Q: The target is a DUF211 domain-containing protein from Thermofilaceae, or possibly one domain of it: MSARITRLLIDALKPRDVSVVEIARTLINLDSVARVEINVAEVDVKTETLKISLEGSHLDIREIEAALEKYATVIRSIDFVAAEK

The starting design is a 92-residue minibinder: MEELYNKLYSLREDDFSDEIIELVFELVELVFEYNGIDLDGEVEVIELAAFEDGDVIRVDYFFRYRDYYYLLIIFPDNNVVAVSLRRFRRDQ

Modelled complex:
Amino acid sequence: MSARITRLLIDALKPRDVSVVEIARTLINLDSVARVEINVAEVDVKTETLKISLEGSHLDIREIEAALEKYATVIRSIDFVAAEK
Amino acid sequence: MEELYNKLYSLREDDFSDEIIELVFELVELVFEYNGIDLDGEVEVIELAAFEDGDVIRVDYFFRYRDYYYLLIIFPDNNVVAVSLRRFRRDQ
Repeated sequence: MSARITRLLIDALKPRDVSVVEIARTLINLDSVARVEINVAEVDVKTETLKISLEGSHLDIREIEAALEKYATVIRSIDFVAAEK
Repeated sequence: MEELYNKLYSLREDDFSDEIIELVFELVELVFEYNGIDLDGEVEVIELAAFEDGDVIRVDYFFRYRDYYYLLIIFPDNNVVAVSLRRFRRDQ
């Protein structure tokens, strides 16, 4: 990916027993990530839907995906992405 | 999907830079990957609109896949591209 992604809004599904705060801490510690905001949109018996907003200058979706997978959290969709060259 | 690619390729004929065209394809493919849109699947390309507001040129593409609308936004003078998902549900 040669695009410089600067903003992402991701819909993700996490297990109910995984901490949103721990996910946010893991994401903000990625070198590419300057800001993280996570909103819990839907809560179900076993899972929660997260709206994860990320800002940076060189966001790497695969790096973010890998970090989320450590918490059994999967990306369901990209709701917004902005990039520049 | 062929129709969408043909419309995006036509941007080269309107003097958009190769960098902008590459960025558009990269973001569309990225969004298709994570949103479950198959390149060979059924995508309805609905509208293409070009718009100037003062010194700013903006080009919008709307396409639909199943119950969702996607908006591709291009600011060619600023080398910025964005893709936004807009949800539409028939039961609403």

Where do they meet?

A: The binder's fourth strand pairs with the target's strand from Asp79 to Ala83. Its second helix lies across that strand, reaching the target's N-terminus and Lys85 at one end, and the target's helical Ile61 and Glu65 at the other. All structures and binding changes here are a model's predictions, not measurements.

Q: Each step mutates the baseline, the best binder so far. In the binder's helix, Glu26 hydrogen-bonds to the target's Ser2 and Ala3 backbone. Is Glu26→Asp predicted to be good or bad for binding?

A: Bad. Asp rests against the target's Met1 and makes neither bond. It keeps the charge but is one carbon shorter, so reach probably matters.

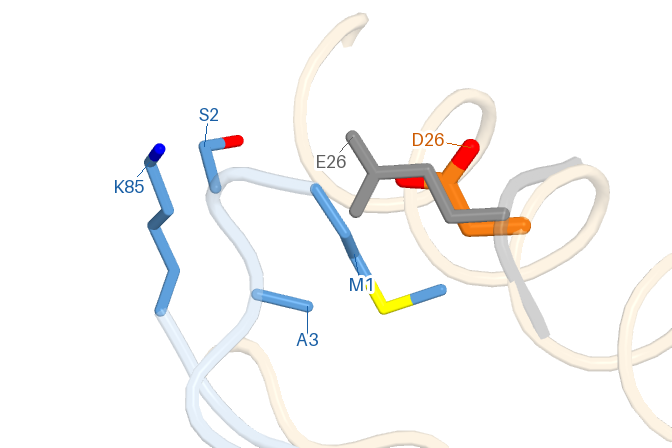
Glu26→Asp near the target's Met1, Ser2 and Ala3, with the old side chain gray, the new one orange and the target blue. Each close-up shows one of several predicted models, with close polar atoms joined by dashes; the description keeps to bonds found in a majority of the models.

Q: One turn along, Leu30 packs against the target's Ile78. Does the Leu30→Arg variant show enhanced predicted affinity over the baseline?

A: No, greatly diminished. Arg finds no steady partner, the binder shifts, and contacts with the target's Ala3, Glu84 and Lys85 are lost. A charge likely fits poorly against this nonpolar patch.

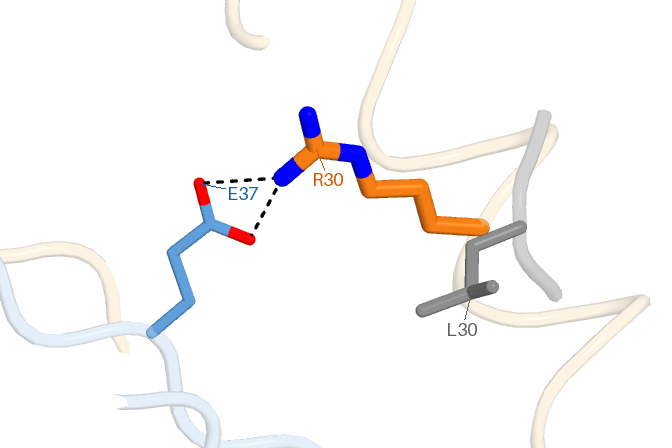
Leu30→Arg with the target's Glu37, the old binder laid onto the new pose.

Q: Leu85, in the binder's strand, packs against the target's Asp79 and shares a backbone hydrogen bond with it. Does Leu85→Tyr bring about stronger predicted binding?

A: No, it matches the baseline. The packing goes and contacts rearrange around the target's Lys85. The backbone bond survives, and may be what counts here.

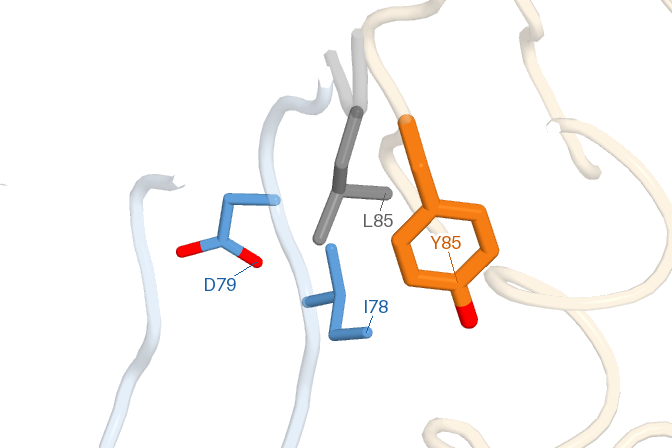
Leu85→Tyr beside the target's Ile78 and Asp79.

Q: Next come Glu52→Phe, Ser84→Gly, Leu85→Ile and Arg90→Ile together. Ser84 touches the target's Phe80 and Leu85 its Asp79, while the other two have no steady contact. Good or bad for modelled binding?

A: Very bad. Ile85 keeps Leu's contacts, Gly84 only grazes the target, and Phe52 and Ile90 stay clear of it. The binder's Arg87 even gains a salt bridge to the target's Asp79. Glycine might loosen the strand, but no single mutation can be blamed.

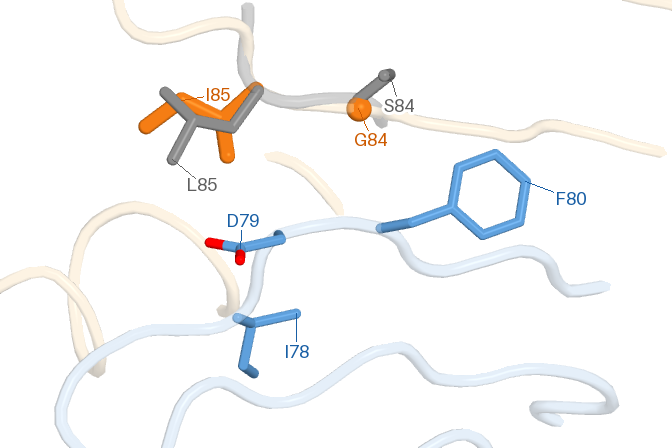
Leu85→Ile and Ser84→Gly with the target's Ile78, Asp79 and Phe80.

Q: The binder's helical Val31 just brushes the target's Ile78 and Val81. Does Val31→Leu enhance predicted affinity?

A: No, it diminishes it. Leu packs against both, but the binder's Leu30 loses its contact with Ile78. The longer side chain may crowd its neighbour.

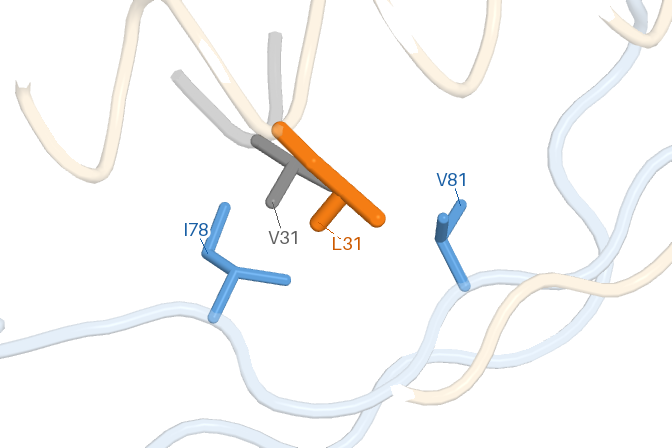
Val31→Leu facing the target's Ile78 and Val81.

Q: Now take Glu26→Lys, Leu30→Ala, Ala82→Gly and Ser84→Arg. Glu26 bonds to the target's N-terminus, Leu30 touches its Ile78, and the two strand residues touch its Phe80, with the binder's Ala82 also meeting the target's Ala82. Does stronger predicted binding result?

A: No, it weakens sharply. The binder cannot be placed reliably, so new contacts are unknown. Reversing a charge while trimming nonpolar side chains may remove too much at once.

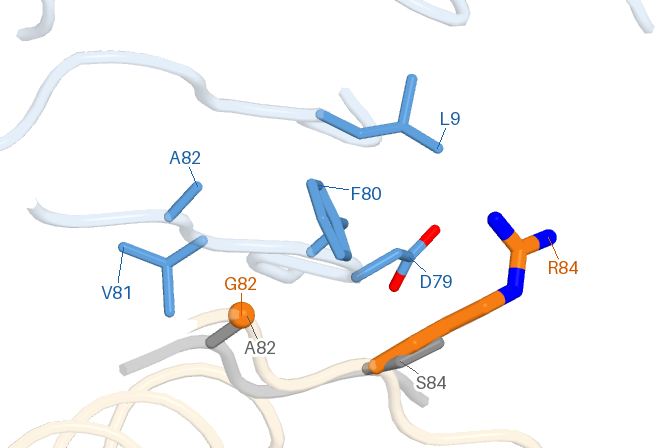
Ala82→Gly and Ser84→Arg with the target's Leu9 and Asp79 through Ala82.

Q: The helix's Leu27 sits on the target's Val81 and Ala83. Is Leu27→Glu good or bad for predicted binding?

A: Very bad. Glu touches both and adds a hydrogen bond to Ala83's backbone, but other contacts with the target's Ala3, Glu84 and Lys85 disappear. One bond probably cannot repay the cost of taking a carboxylate out of water and into nonpolar surroundings.

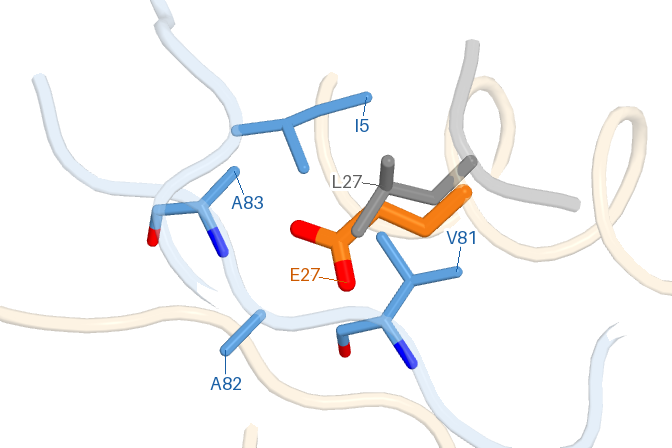
Leu27→Glu among the target's Ile5, Val81, Ala82 and Ala83.

Q: Back to the binder's Leu85, with its packing and backbone bond to the target's Asp79. Does Leu85→Ala show enhanced predicted affinity?

A: Yes, enhanced, and it joins the baseline. Only the backbone bond remains, and the binder's Ser84 eases off the target's Phe80. The contacts don't explain the gain, since Tyr also lost the packing without benefit. Perhaps a small side chain lets the strands settle together.

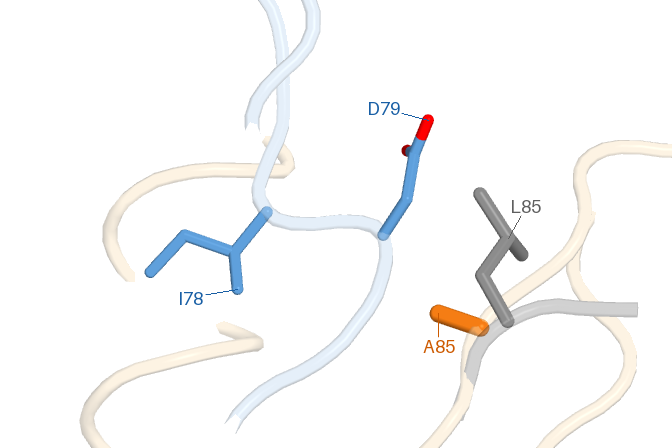
Leu85→Ala beside the target's Ile78 and Asp79.

Q: In the same strand, the binder's Ala82 lies against the target's Phe80 and Ala82. Does Ala82→Ile bring about stronger modelled binding?

A: No, it stays level with the baseline. Ile touches the same pair, so there seems to be room for bulk but no reward for it.

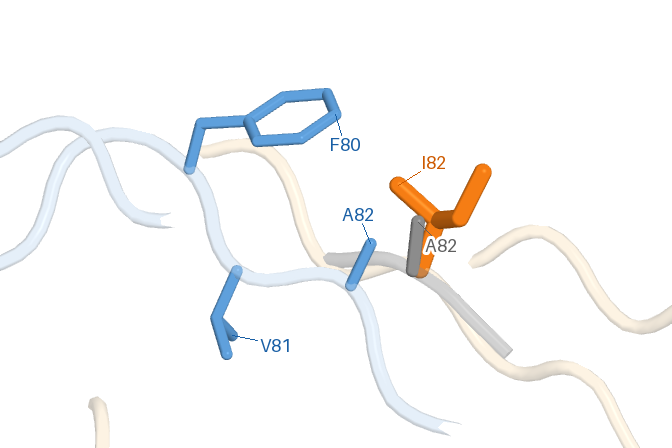
Ala82→Ile with the target's Phe80, Val81 and Ala82.

Q: Leu23, in the helix, contacts the target's Ala3, Ala83, Glu84 and Lys85. Good or bad for predicted binding: Leu23→Ile?

A: Neither. Ile keeps only the Ala3 contact, and the binder's Glu26 loses its bond to that residue's backbone. The contacts don't explain why this costs so little.

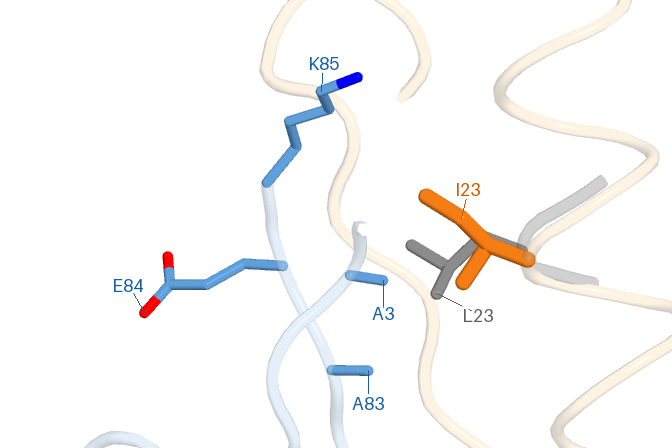
Leu23→Ile near the target's Ala3, Ala83, Glu84 and Lys85.

Q: Consider Glu26→Val, Tyr34→Leu, Asn35→Ile and Val80→Lys. Glu26 bonds to the target's Ala3 backbone. Tyr34, in the same helix, packs against the target's Ile61, Glu65, Ile75 and Ile78 and hydrogen-bonds to Glu65. Asn35 touches the target's Ser77 and bonds to its Ile78 backbone, while the strand's Val80 grazes its Ala83 and Glu84. Is predicted affinity enhanced?

A: No, diminished. Val26 hardly reaches the target's Ala3, Leu34 keeps only Ile78, Ile35 keeps Ser77, and Lys80 lies against Glu84. Losing the side-chain hydrogen bonds is a plausible cause, though the mutations can't be separated.

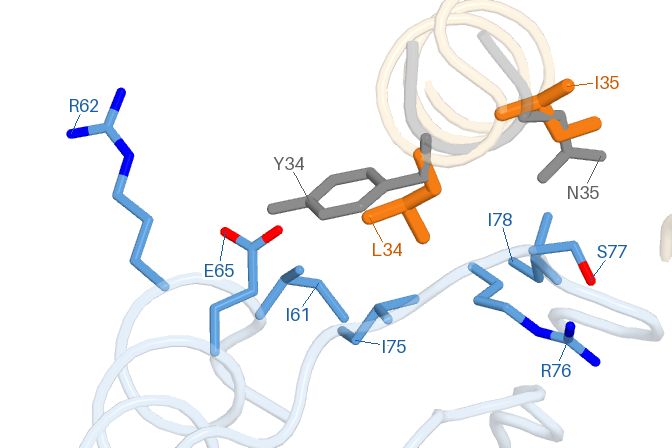
Tyr34→Leu and Asn35→Ile with the target's Ile61, Arg62, Glu65 and Ile75 through Ile78.

Q: The binder's helical Glu33 has no steady contact with the target. Does Glu33→Arg bring about stronger predicted binding?

A: Yes, and it is carried forward. Arg has no steady partner either. Farther off, the binder's Glu19 gains a salt bridge to the target's Lys85, while its Leu23 and Asn79 lose contacts. The effect may be indirect, as no local interaction accounts for it.

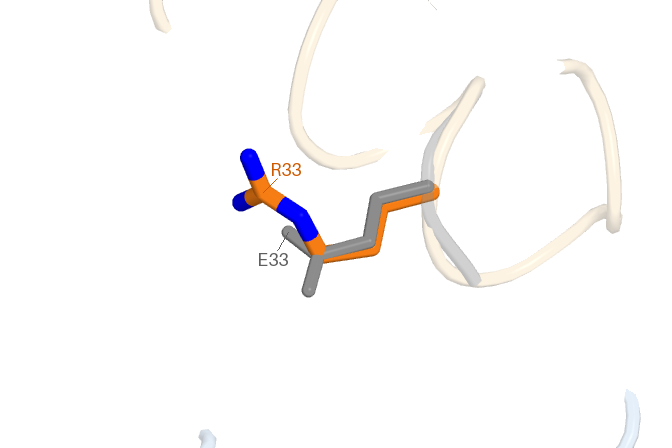
Glu33→Arg, with no target residue close enough to be drawn.

Q: Next are Ser17→Asp, Leu23→Trp, Asn35→Thr and Val80→Ser. Ser17, in a loop, grazes the target's Lys85. Leu23 now touches only the target's Ala3, Asn35 meets its Ser77 and Ile78 backbone, and Val80 its Glu84. Good or bad for predicted binding?

A: Good, and all four enter the baseline. Trp23 hydrogen-bonds to the target's Ser2 and spans its Ala3, Ala83, Glu84 and Lys85. Asp17 and Ser80 keep the old contacts, while Thr35 keeps only Ser77. The binder's Leu27 now reaches the target's Ile5, and its Tyr34 and Asn78 gain backbone bonds to the target's Ser77 and Lys85, respectively. The helix may sit more snugly, but the credit belongs to the group.

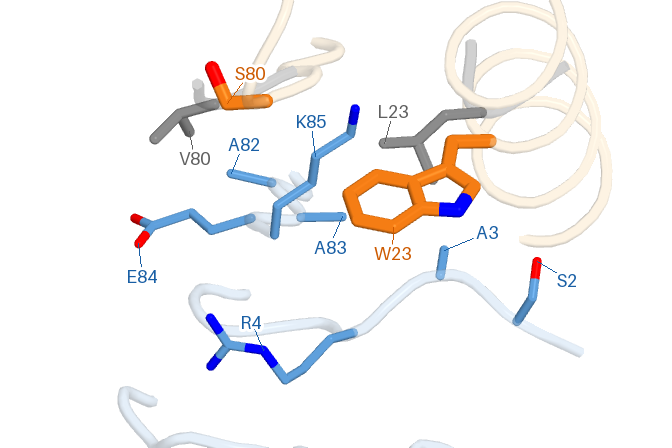
Leu23→Trp and Val80→Ser with the target's Ser2 through Arg4 and Ala82 through Lys85.

Q: The strand's Ser84 now only skims the target's Asp79 and Phe80. Does Ser84→Lys show enhanced predicted affinity?

A: No, comparable. Lys lies against Phe80, and the binder's Ala85 now packs against Asp79. No salt bridge forms with that acid, so the new charge probably contributes little.

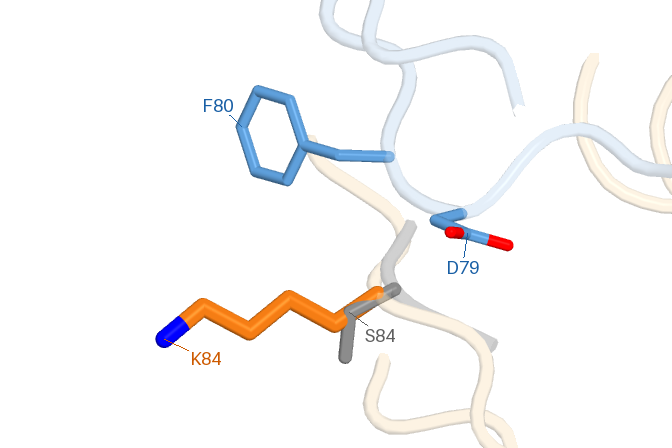
Ser84→Lys beside the target's Asp79 and Phe80.

Q: The binder's Glu26 now nestles against the target's Met1, Ser2 and Ala3, hydrogen-bonding to Ser2's side chain and the backbones of Ser2 and Ala3. Does Glu26→Lys alone bring about stronger predicted binding?

A: No, it weakens. Lys makes no steady contact, and the binder's Glu19 and Asn78 lose their bonds to the target's Lys85. Backbone NH groups need an acceptor, which lysine's side chain cannot supply.

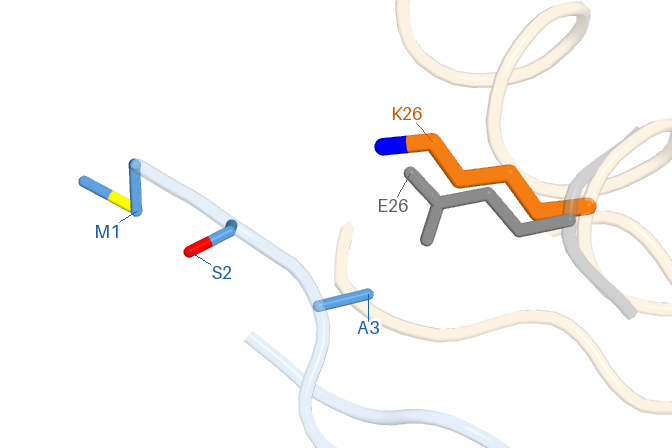
Glu26→Lys near the target's Met1, Ser2 and Ala3.

Q: And Glu26→Leu, putting an uncharged side chain against those same residues: good or bad for modelled binding?

A: Bad. Leu has no steady partner, and the binder's Leu27 loses the target's Ile5. Alongside Asp and Lys, this suggests the position needs both an acceptor and enough length to deliver it.

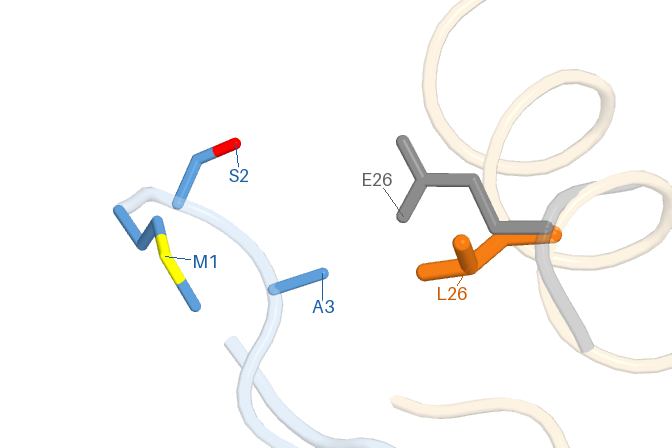
Glu26→Leu near the target's Met1, Ser2 and Ala3.

Q: The binder's Trp23 bonds to the target's Ser2 and covers its Ala3 and Ala83 through Lys85. Does Trp23→Met enhance predicted affinity?

A: No, it is comparable. Met loses Ser2 but covers the rest. The binder's Asp17 gains a salt bridge to the target's Lys85, while its Leu27 and Tyr34 lose the target's Ile5 and Ser77. The ring and its hydrogen bond appear dispensable, so the earlier gain can't simply be assigned to them.

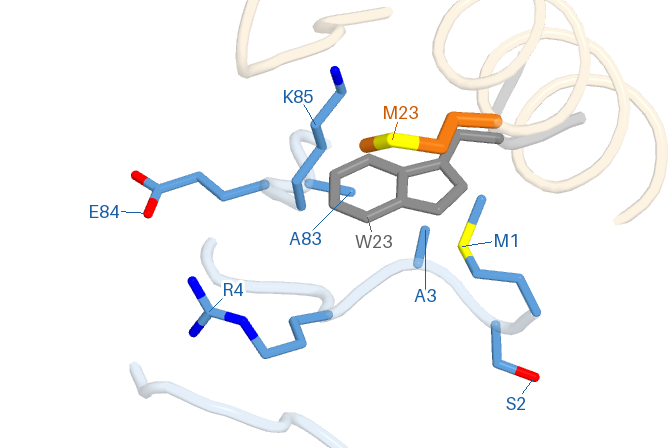
Trp23→Met with the target's Met1 through Arg4 and Ala83 through Lys85.

Q: Take Leu27→Tyr, Val31→Pro, Tyr34→Met and Val81→Thr. Leu27 packs against the target's Ile5 and Val81 through Ala83, and Val31 against its Ile78. Tyr34 has its contacts around the target's Glu65 and Ser77, and the binder's Val81 pairs with the target's Ala83 backbone. Does stronger predicted binding result?

A: No, it is far weaker, and no trustworthy arrangement of the complex emerges. Proline could disrupt the helix and Tyr27 could crowd the interface, but neither is tested alone.

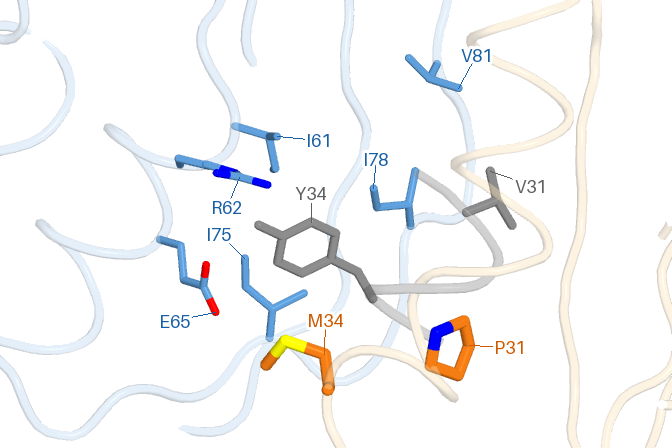
Tyr34→Met and Val31→Pro with the target's Ile61, Arg62, Glu65, Ile75, Ile78 and Val81, the variant laid onto the earlier design's pose.

Q: Which design comes out best?

A: The one carrying Ser17→Asp, Leu23→Trp, Glu33→Arg, Asn35→Thr, Val80→Ser and Leu85→Ala. It is predicted to bind far better than the start, with a confidently modelled interface, although its Arg33 lies near a like charge, the target's Arg62.

Its sequence is: MEELYNKLYSLREDDFDDEIIEWVFELVELVFRYTGIDLDGEVEVIELAAFEDGDVIRVDYFFRYRDYYYLLIIFPDNNSVAVSARRFRRDQ

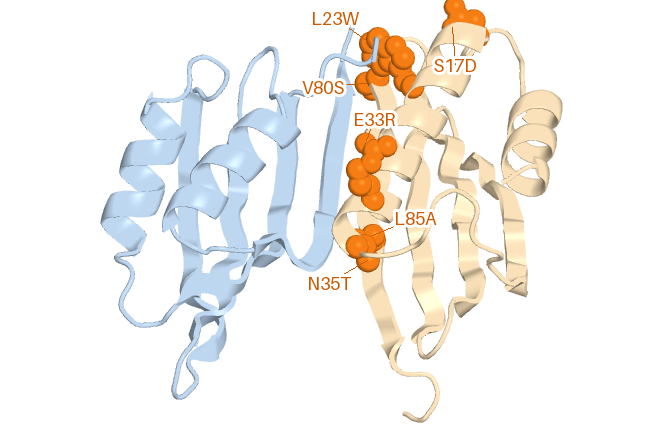
The whole final complex, with the target pale blue, the binder pale orange and side chains that differ from the start as orange spheres.

Q: What does this target want from a binder?

A: The predictions favor a strand whose positions 81, 83 and 85 pair with the target's Ala83, Val81 and Asp79 backbones. Ala does best of the residues tried at binder position 85, while extra bulk at 82 or 84 brings no gain.

On the binder's helix, they favor Glu26 for bonding to the target's N-terminus, and Leu27, Leu30 and Val31 for the nonpolar surface around the target's Ile78 and Val81. Position 23 accepts several large hydrophobic side chains. Arg is preferred to Glu at 33, for unclear reasons. Tyr34 links the target's helix and strand, though it is never changed alone.

The predictions disfavor a shorter, nonpolar or positive side chain at binder position 26, a charge at 27 or 30, and extra length at 31. Gly or Pro within the contacting strand or helix also looks risky, though that evidence comes only from grouped mutations.